The target is an ACB domain-containing protein, or possibly one domain of it: MSKADFDQAAADVKNLSKKPSDDELLKLYGLFKQATVGENNTSKPGMLDLKGKAKWEAWNKNKGTSQGDAQQQYINFVRQLQS

The starting binder is a nanobody, numbered sequentially along its chain: QVQLVETGGGLVQPGGSLRLSCTASGFTFDSHVMRWVRQAPGKGLEWLSGILASLGMITYADSVKGRFTISRDNAKNTLYLQMNSLQPDDTAVYFCAAEPAFDTDYLDDEPSKIYWGQGTQVTVSS

The two are predicted to dock like this:
């Protein structure tokens, strides 16, 4: 149920009518990683890797959120971006 | 077509200052991570500074922190590097580089294409 809805949301994000902001794209990234991998246990990227640092921080913000809850948050946020 | 053109290089005495410019065309400046990189004679590339304007992020390598300042003018689609207190070991070809920031393909951690300018020579010599 939630997995099927999650897979649909992941497909839908590629067809959004307006391009999300960088902050919104990073939120989508962080929730997606939490939903598919779980908690971020990777080392923080070096200061010179601006994209990697932004992605790492976005994933790390979800610390403590279960994979199932992250799936639902992802679905909800994609639906918000569609409206 | 993406294009980056660096200007402002030249010969300067030790302790002097230079301001490099990098004018971009073919993309929106604020949708990219912009970087300055240099290559000294016989050396590899050294990453110096980067800016991701949409998120207000700026970084510097320790070797230039406090001496160099990265900035941008979005209206002119131009990146700047103000270089102060230049020393002979700052002699290098200086490049600007652009990398797309983020898009809806965030699920793919594949590396983005990096676009490079032709470079501008900076020579610090008495």
């Amino acid at each position: 149920m939630s997995k099927a809805d999650f897979d649909q949301a992941a497909a839908d994000v590629k067809n959004l009518s307006k391009k999300p902001s960088d902050d919104e794209l990073l939120k989508l990234y962080g929730l997606f990683k939490q939903a598919t991998v779980g908690e971020n246990n990777t080392s923080k990227p070096g200061m010179l890797d601006l994209k990697g640092k932004a992605k790492w921080e976005a994933w790390n913000k979800n610390k403590g959120t279960s994979q199932g809850d992250a799936q639902q948050q992802y679905i909800n946020f994609v639906r918000q971006l569609q409206s | 077509q993406v294009q980056l053109v660096e200007t402002g290089g030249g010969l300067v005495q030790p302790g002097g200052s230079l301001r490099l410019s990098c004018t971009a065309s073919g993309f929106t400046f604020d949708s990219h991570v912009m970087r300055w990189v240099r290559q000294a004679p016989g050396k590899g590339l050294e990453w110096l500074s980067g800016i991701l304007a949409s998120l207000g992020m700026i970084t510097y390598a320790d070797s230039v922190k406090g001496r160099f300042t990265i900035s941008r003018d979005n209206a002119k689609n131009t990146l700047y590097l103000q270089m102060n207190s230049l020393q002979p070991d700052d002699t290098a070809v200086y490049f600007c580089a652009a990398e797309p920031a983020f898009d809806t393909d965030y699920l793919d951690d594949e590396p983005s294409k990096i676009y490079w300018g032709q470079g501008t020579q900076v020579t610090v010599s008495s």

All structures and binding effects here are computed estimates, and it would take experiments to confirm them.

What happens when the nanobody takes L52→W and L55→H in CDR2, plus L107→M in CDR3?

Prediction: Predicted affinity is lower than for the starting design, which is the reference until another design beats it. In the reference, L55 rests against target L26 and L107 against target F32, while L52 only grazes target D22 and L50. The mutant has no reliable pose, but a polar histidine may be a poor partner for the target's leucine.

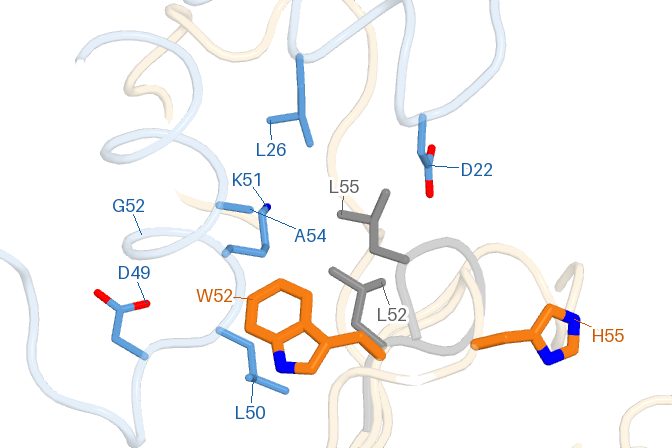
L52→W and L55→H, overlaid on the reference pose near target D22, L26 and L50, with old side chains gray, new ones orange and target residues blue. Dashes in these pictures mark polar contacts in a single prediction; only those that persist from model to model count as bonds in the text.

How does the binder respond to M34→Y in CDR1 with T104→S and Y106→F in CDR3?

Prediction: Computed affinity is about the same, so the reference stays. F106 keeps the tyrosine's packing against target L28 and Y29 and adds L25, suggesting that the hydroxyl is dispensable. Binder position 34 has no lasting contact either way, and S104 gives up only glancing ones.

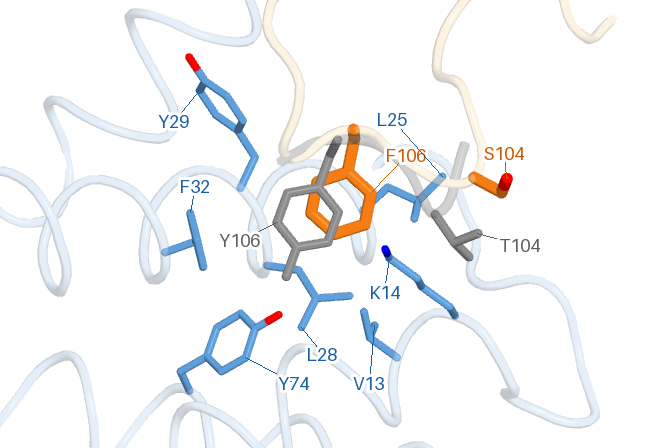
Y106→F and T104→S beside target V13, L25, L28 and Y29.

What about G50→E and L55→Y in CDR2, together with L107→I?

Prediction: This design is predicted to bind more weakly. The binder's G50 lies just within reach of target L50, so glutamate would put a charge beside a hydrophobic side chain. The other mutations reshape the leucines that meet target L26 and F32. Without a trustworthy pose, any of them could be responsible.

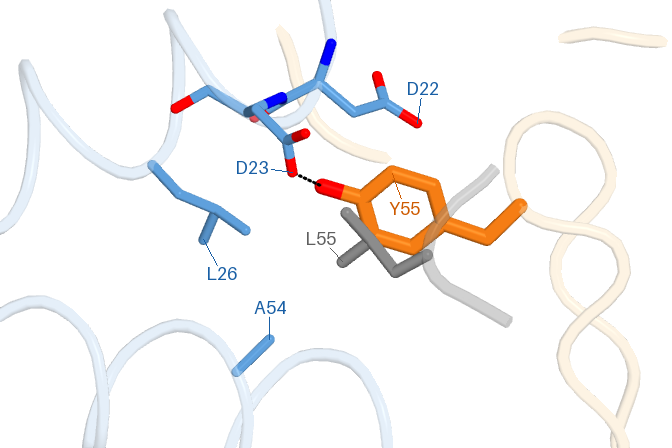
L55→Y near target D22, D23, L26 and A54.

What comes of rewriting a stretch of CDR3 with T104→V, D105→E and Y106→N?

Prediction: Predicted affinity is essentially unchanged, and the mutations are not kept. N106 loses the ring's packing on target L28 and Y29, and E105 loses a faint contact with target K14. Meanwhile V104 settles against target V13 and K14, which threonine only brushes. The new nonpolar packing may offset the loss.

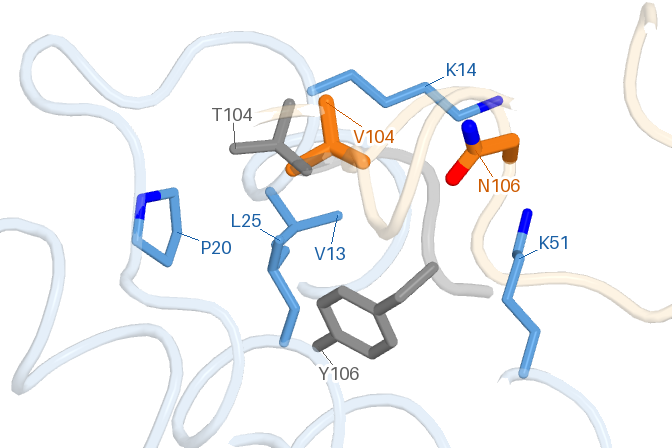
Y106→N and T104→V near target V13, K14 and K51, with the old binder overlaid on the new pose.

Where do G50→I and T59→L in CDR2 and A101→W in CDR3 lead?

Prediction: Modelled binding is weaker. In the reference, T59 lies against target L50, G50 sits close to it, and the backbone of A101 hydrogen-bonds to target K51. All three replacements add bulk around these neighboring target residues, so crowding is plausible, though the mutant's placement is uncertain.

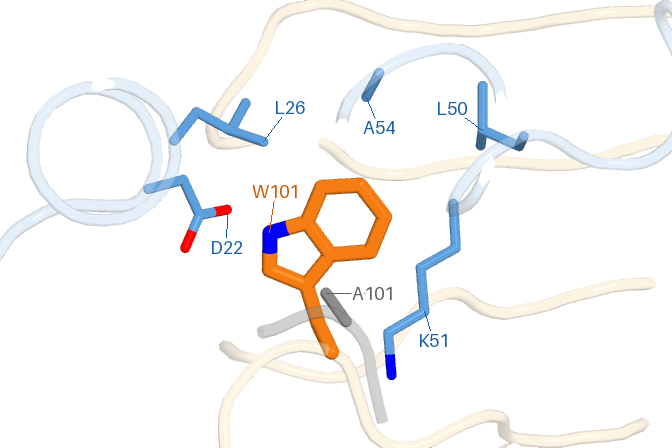
A101→W near target D22, L26, L50 and K51.

What is the effect of the polar swaps S54→D in CDR2 and E99→D and D105→S in CDR3?

Prediction: Predicted affinity is much lower. The binder's S54 hydrogen-bonds to target D22, and an aspartate there would face a like charge. E99 forms a salt bridge with target K51, which a shorter acid may struggle to reach, while D105 has little contact to lose. These are inferences from the reference, as no dependable new pose emerges.

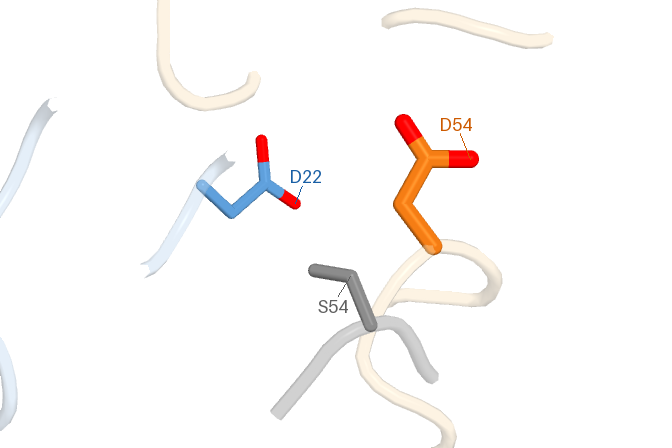
S54→D beside target D22.

How do G50→A and S54→Y combine with F102→D in CDR3?

Prediction: The design is predicted to bind far more weakly and cannot be placed with confidence. The reference's F102 nestles among target D22, L25, L26, K51 and K55, where leucines and lysine stems offer a ring a greasy seat. Aspartate probably fits poorly there, and Y54 may also disrupt the hydrogen bond to target D22.

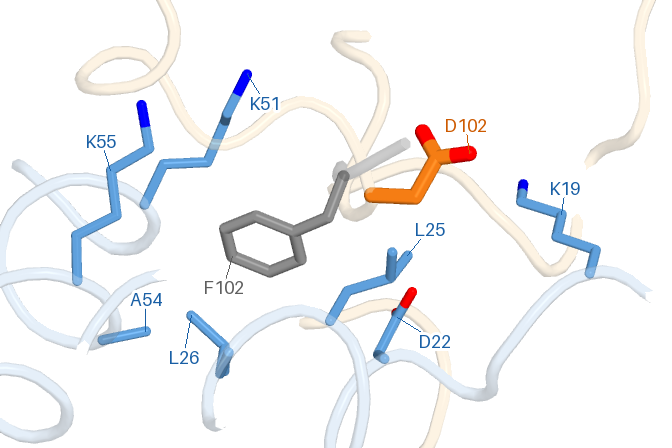
F102→D overlaid on the reference pose among target D22, L25, L26, K51 and K55.

What if the mutations are S54→H, E99→Y and F102→M?

Prediction: Computed affinity falls sharply. Methionine keeps binder position 102 hydrophobic but lacks the flat ring, tyrosine cannot replace E99's salt bridge to target K51, and histidine puts a larger group beside target D22. With no reliable pose, their effects cannot be separated.

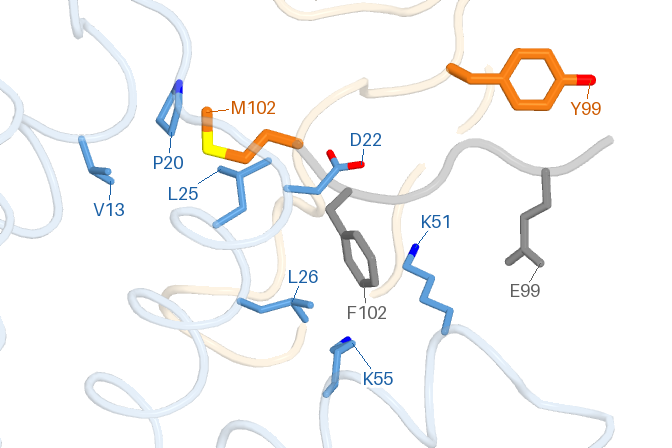
F102→M and E99→Y near target D22, L25, L26 and K51.

How does a design with L55→N, F102→L and Y106→W fare?

Prediction: It is predicted to bind much more weakly, and its new contacts are unclear. Asparagine removes a hydrophobic partner for target L26, leucine may underfill the space F102 occupies, and tryptophan needs more room near target L28 and Y29. Since the binder retains S54 and E99, those polar residues seem insufficient by themselves.

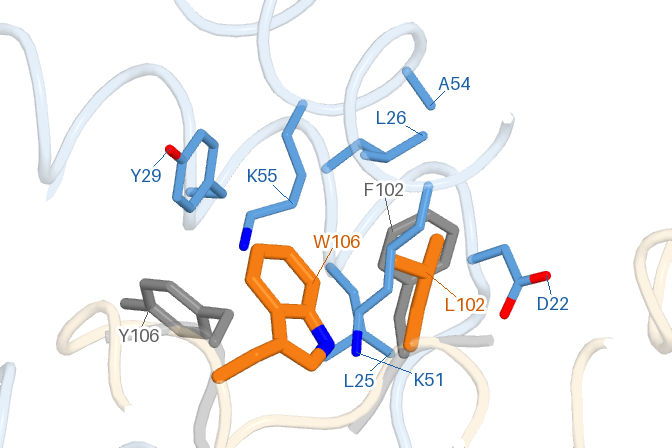
F102→L and Y106→W near target L25, L26, Y29 and K55.

What follows from V33→I in CDR1 with D105→P and L107→I in CDR3?

Prediction: Modelled affinity holds about level, leaving the reference in place. I33 keeps target K51 but loses L50, I107 leaves target F32, and Y106 shifts from target L28 and Y29 to K14. In return, the binder's L52 meets target L50 and its D109 meets target Y29, so the changes may roughly cancel.

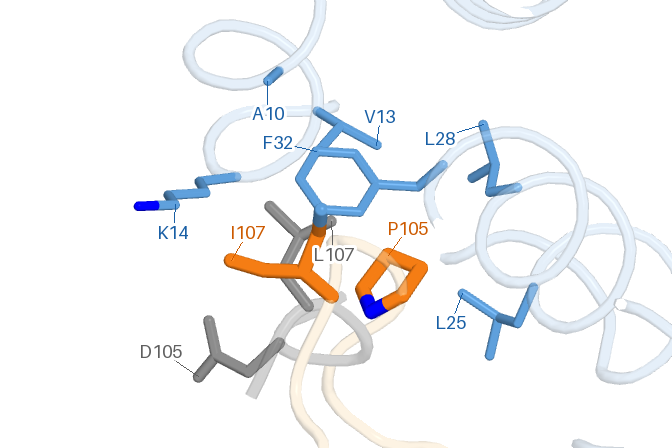
L107→I and D105→P near target V13, L25 and F32.

What do L55→I in CDR2 and E99→Y and S112→W in CDR3 do together?

Prediction: Predicted affinity is far lower. The reference holds target K51 with a salt bridge from E99 and a hydrogen bond from S112. Two bulky aromatics would probably dismantle that arrangement, although no firm pose confirms it. The altered branching of I55 beside target L26 may also matter.

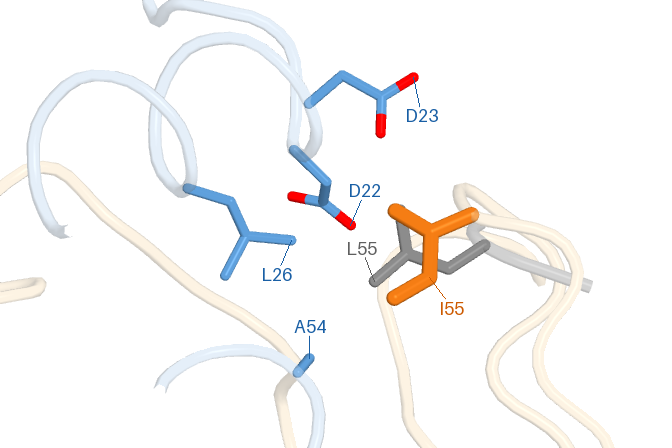
L55→I near target D22, D23, L26 and A54.

And what of G50→S, E99→D and the CDR3 mutation D109→S?

Prediction: Binding is expected to be weaker, with no settled pose. Serine removes the charge that D109 pairs with target K33 and K55, D99 shortens the reach toward target K51, and S50 adds a polar group near target L50. Poorer pairing with the lysines is one possible cause.

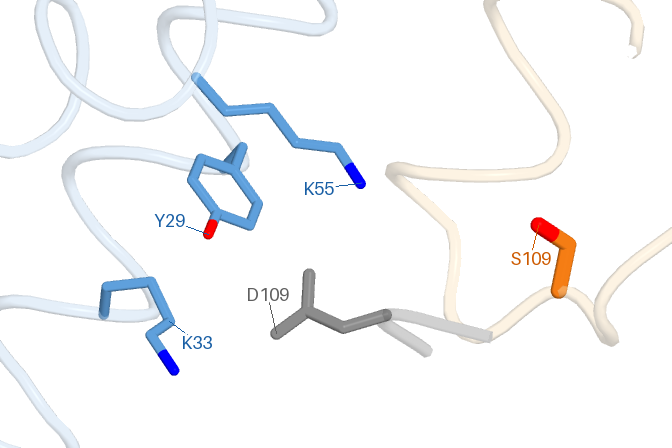
D109→S overlaid on the reference pose near target Y29, K33 and K55.

How does the nanobody take S54→F, F102→S and S112→E?

Prediction: Its computed affinity is much lower, and its position on the target is uncertain. Serine would leave most of F102's seat empty, and F54 has no hydroxyl to offer target D22. E112 could in principle pair with target K51, but any such benefit appears to be overwhelmed.

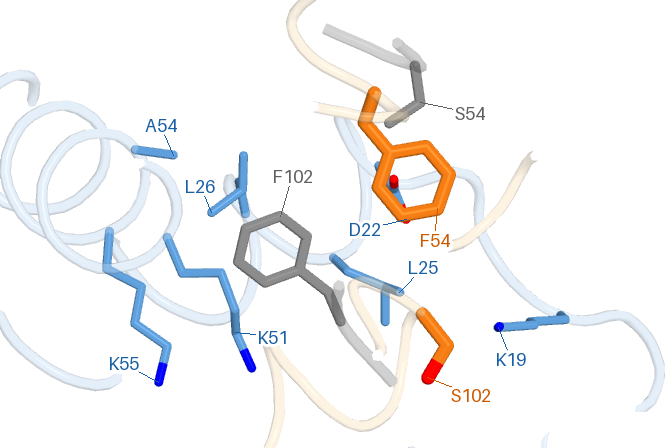
F102→S and S54→F overlaid on the reference pose near target D22, L25, L26 and K51.

What results from T59→I, A101→W and D105→Q?

Prediction: The design is predicted to bind more weakly. The reference's T59 touches target L50, and D105 only skims target K14. Both designs carrying W101 lose predicted affinity and lack a reliable pose, hinting at limited room beside target K51, but both also change binder position 59.

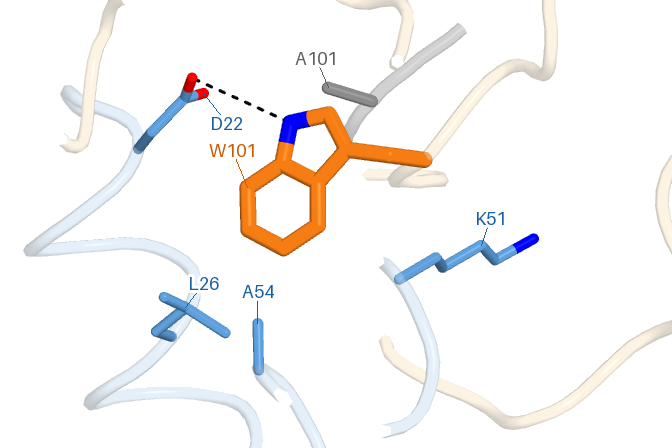
A101→W near target D22, L26, K51 and A54.

What happens with R35→L in CDR1 and P100→L and F102→Y in CDR3?

Prediction: Predicted affinity is lower. The binder's R35 only brushes target L48 and L50, whereas P100 makes a backbone hydrogen bond to target K51. Losing proline may loosen the loop, and Y102 brings a hydroxyl toward the target's leucines. The mutant's pose is too uncertain to test either idea.

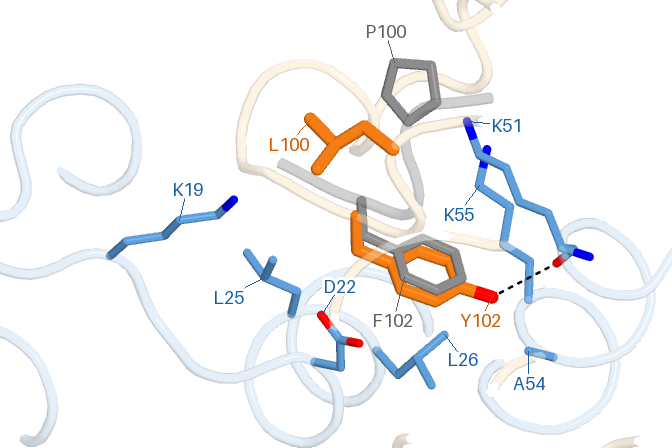
F102→Y and P100→L near target L25, L26, K51 and K55.

What about F29→I in CDR1 with A101→G and D108→M in CDR3?

Prediction: Predicted affinity is higher, and this design becomes the reference. Binder position 29 stays off the interface, G101 loses alanine's backbone hydrogen bond to target K51, and M108 gains only a light touch on target K55. Nearby, Y106 gains a backbone hydrogen bond to target K55 and L107 reaches target Y29, while D109 loses its salt bridge to target K33. CDR3 may be settling differently, but no single mutation can take the credit.

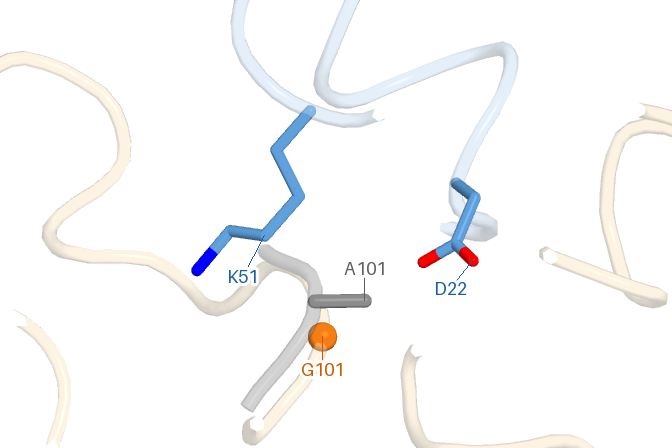
A101→G near target D22 and K51.

How does this reference respond to T59→V in CDR2 with D103→S and Y106→N in CDR3?

Prediction: The design is predicted to bind more tightly, so all three mutations carry forward. V59 keeps target L50 and trades M47 for L48, a nonpolar setting suited to valine, while S103 remains peripheral. N106 gives up tyrosine's packing on target V13, L28 and Y29 and its hydrogen bonds to target K55 and Y74.

Elsewhere, the binder's T104 gains target V13 and P20, L107 exchanges target F32 for L25, and D109 loses its salt bridge to target K55. With so much lost, the contacts alone do not explain the gain.

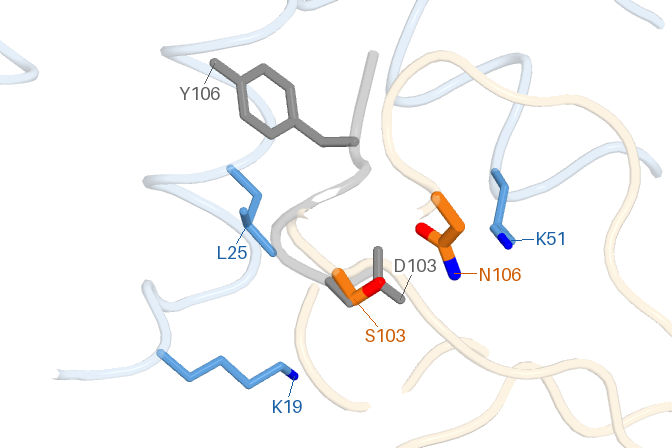
Y106→N and D103→S near target K19, L25 and K51, with the old binder overlaid on the new pose.

What is the effect of L55→I, T104→V and L107→P?

Prediction: Modelled affinity is lower, and the reference stands. P107 loses leucine's packing on target L25 and Y29 and its backbone hydrogen bond to target K55. Proline restricts the backbone and has no amide hydrogen, making it the likeliest cause. I55 still meets target D22 and L26, while V104 keeps target P20 but loses V13.

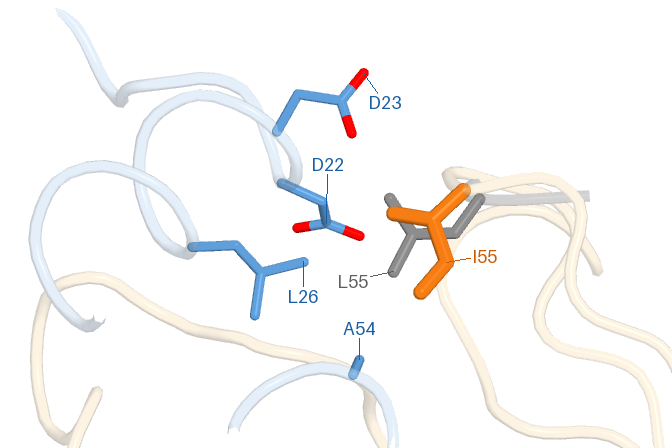
L55→I beside target D22, L26 and A54.

Where do T104→I, L107→I and E110→G, all in CDR3, take the binder?

Prediction: It is predicted to bind more tightly and becomes the reference. I104 lies against target V13 and L25, where threonine meets V13 and P20, and I107 preserves leucine's packing and backbone hydrogen bond. G110 gives up a salt bridge to target K55, and F102 loses contact with target L25. Better hydrophobic coverage from I104 may outweigh those losses, though no design isolates it.

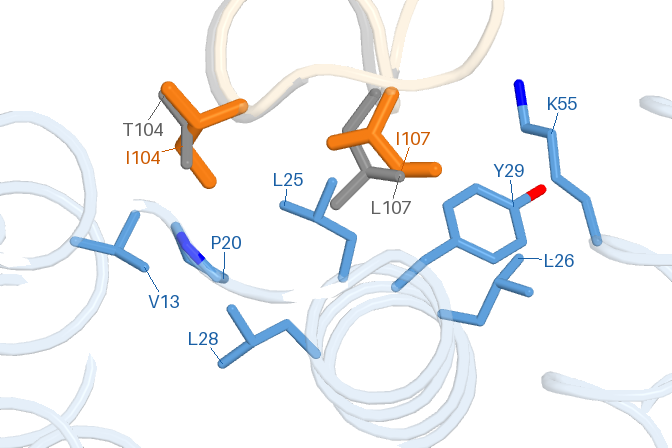
L107→I and T104→I near target V13, P20, L25, Y29 and K55.

This last design is the best overall, carrying F29→I, T59→V, A101→G, D103→S, T104→I, Y106→N, L107→I, D108→M and E110→G. Its predicted affinity is far higher than the starting design's, and its interface is modelled with moderate confidence.

Its sequence is: QVQLVETGGGLVQPGGSLRLSCTASGFTIDSHVMRWVRQAPGKGLEWLSGILASLGMIVYADSVKGRFTISRDNAKNTLYLQMNSLQPDDTAVYFCAAEPGFSIDNIMDGPSKIYWGQGTQVTVSS

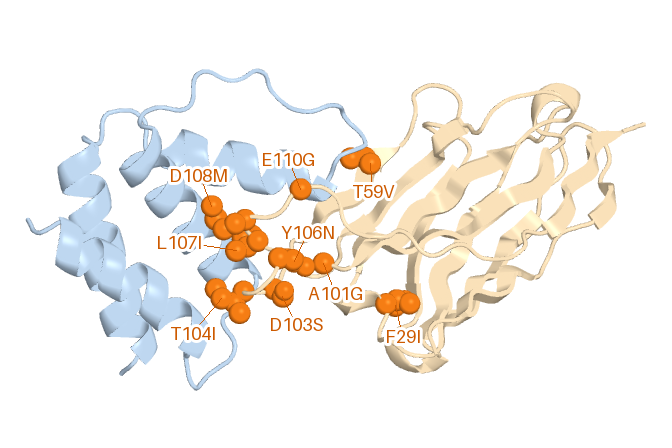
The whole final complex, with the target pale blue, the binder pale orange and side chains that differ from the start as orange spheres.

The predictions favor a binder that seats F102 among target D22, L26, K51, A54 and K55, and surrounds target K51 with E99, S112 and the backbone of P100. They also favor a small hydrogen-bonding serine at 54 for target D22 and a leucine at 55 for target L26. Around this core, moderately sized hydrophobic side chains fit well: V33 and V59 at target L50, I104 at target V13 and L25, I107 at target L25 and Y29, and M108 at target Y29 and F32. Framework W47 covers target L48. The binder's ring at 106 and its salt bridges to target K33 and K55 appear dispensable, with the backbone at 107 and 109 holding that last lysine instead.

Because mutations come in groups, the warnings are inferences too. The predictions argue against replacing the binder's S54, L55, E99 or F102, enlarging G50, or placing tryptophan at 101 or proline at 107.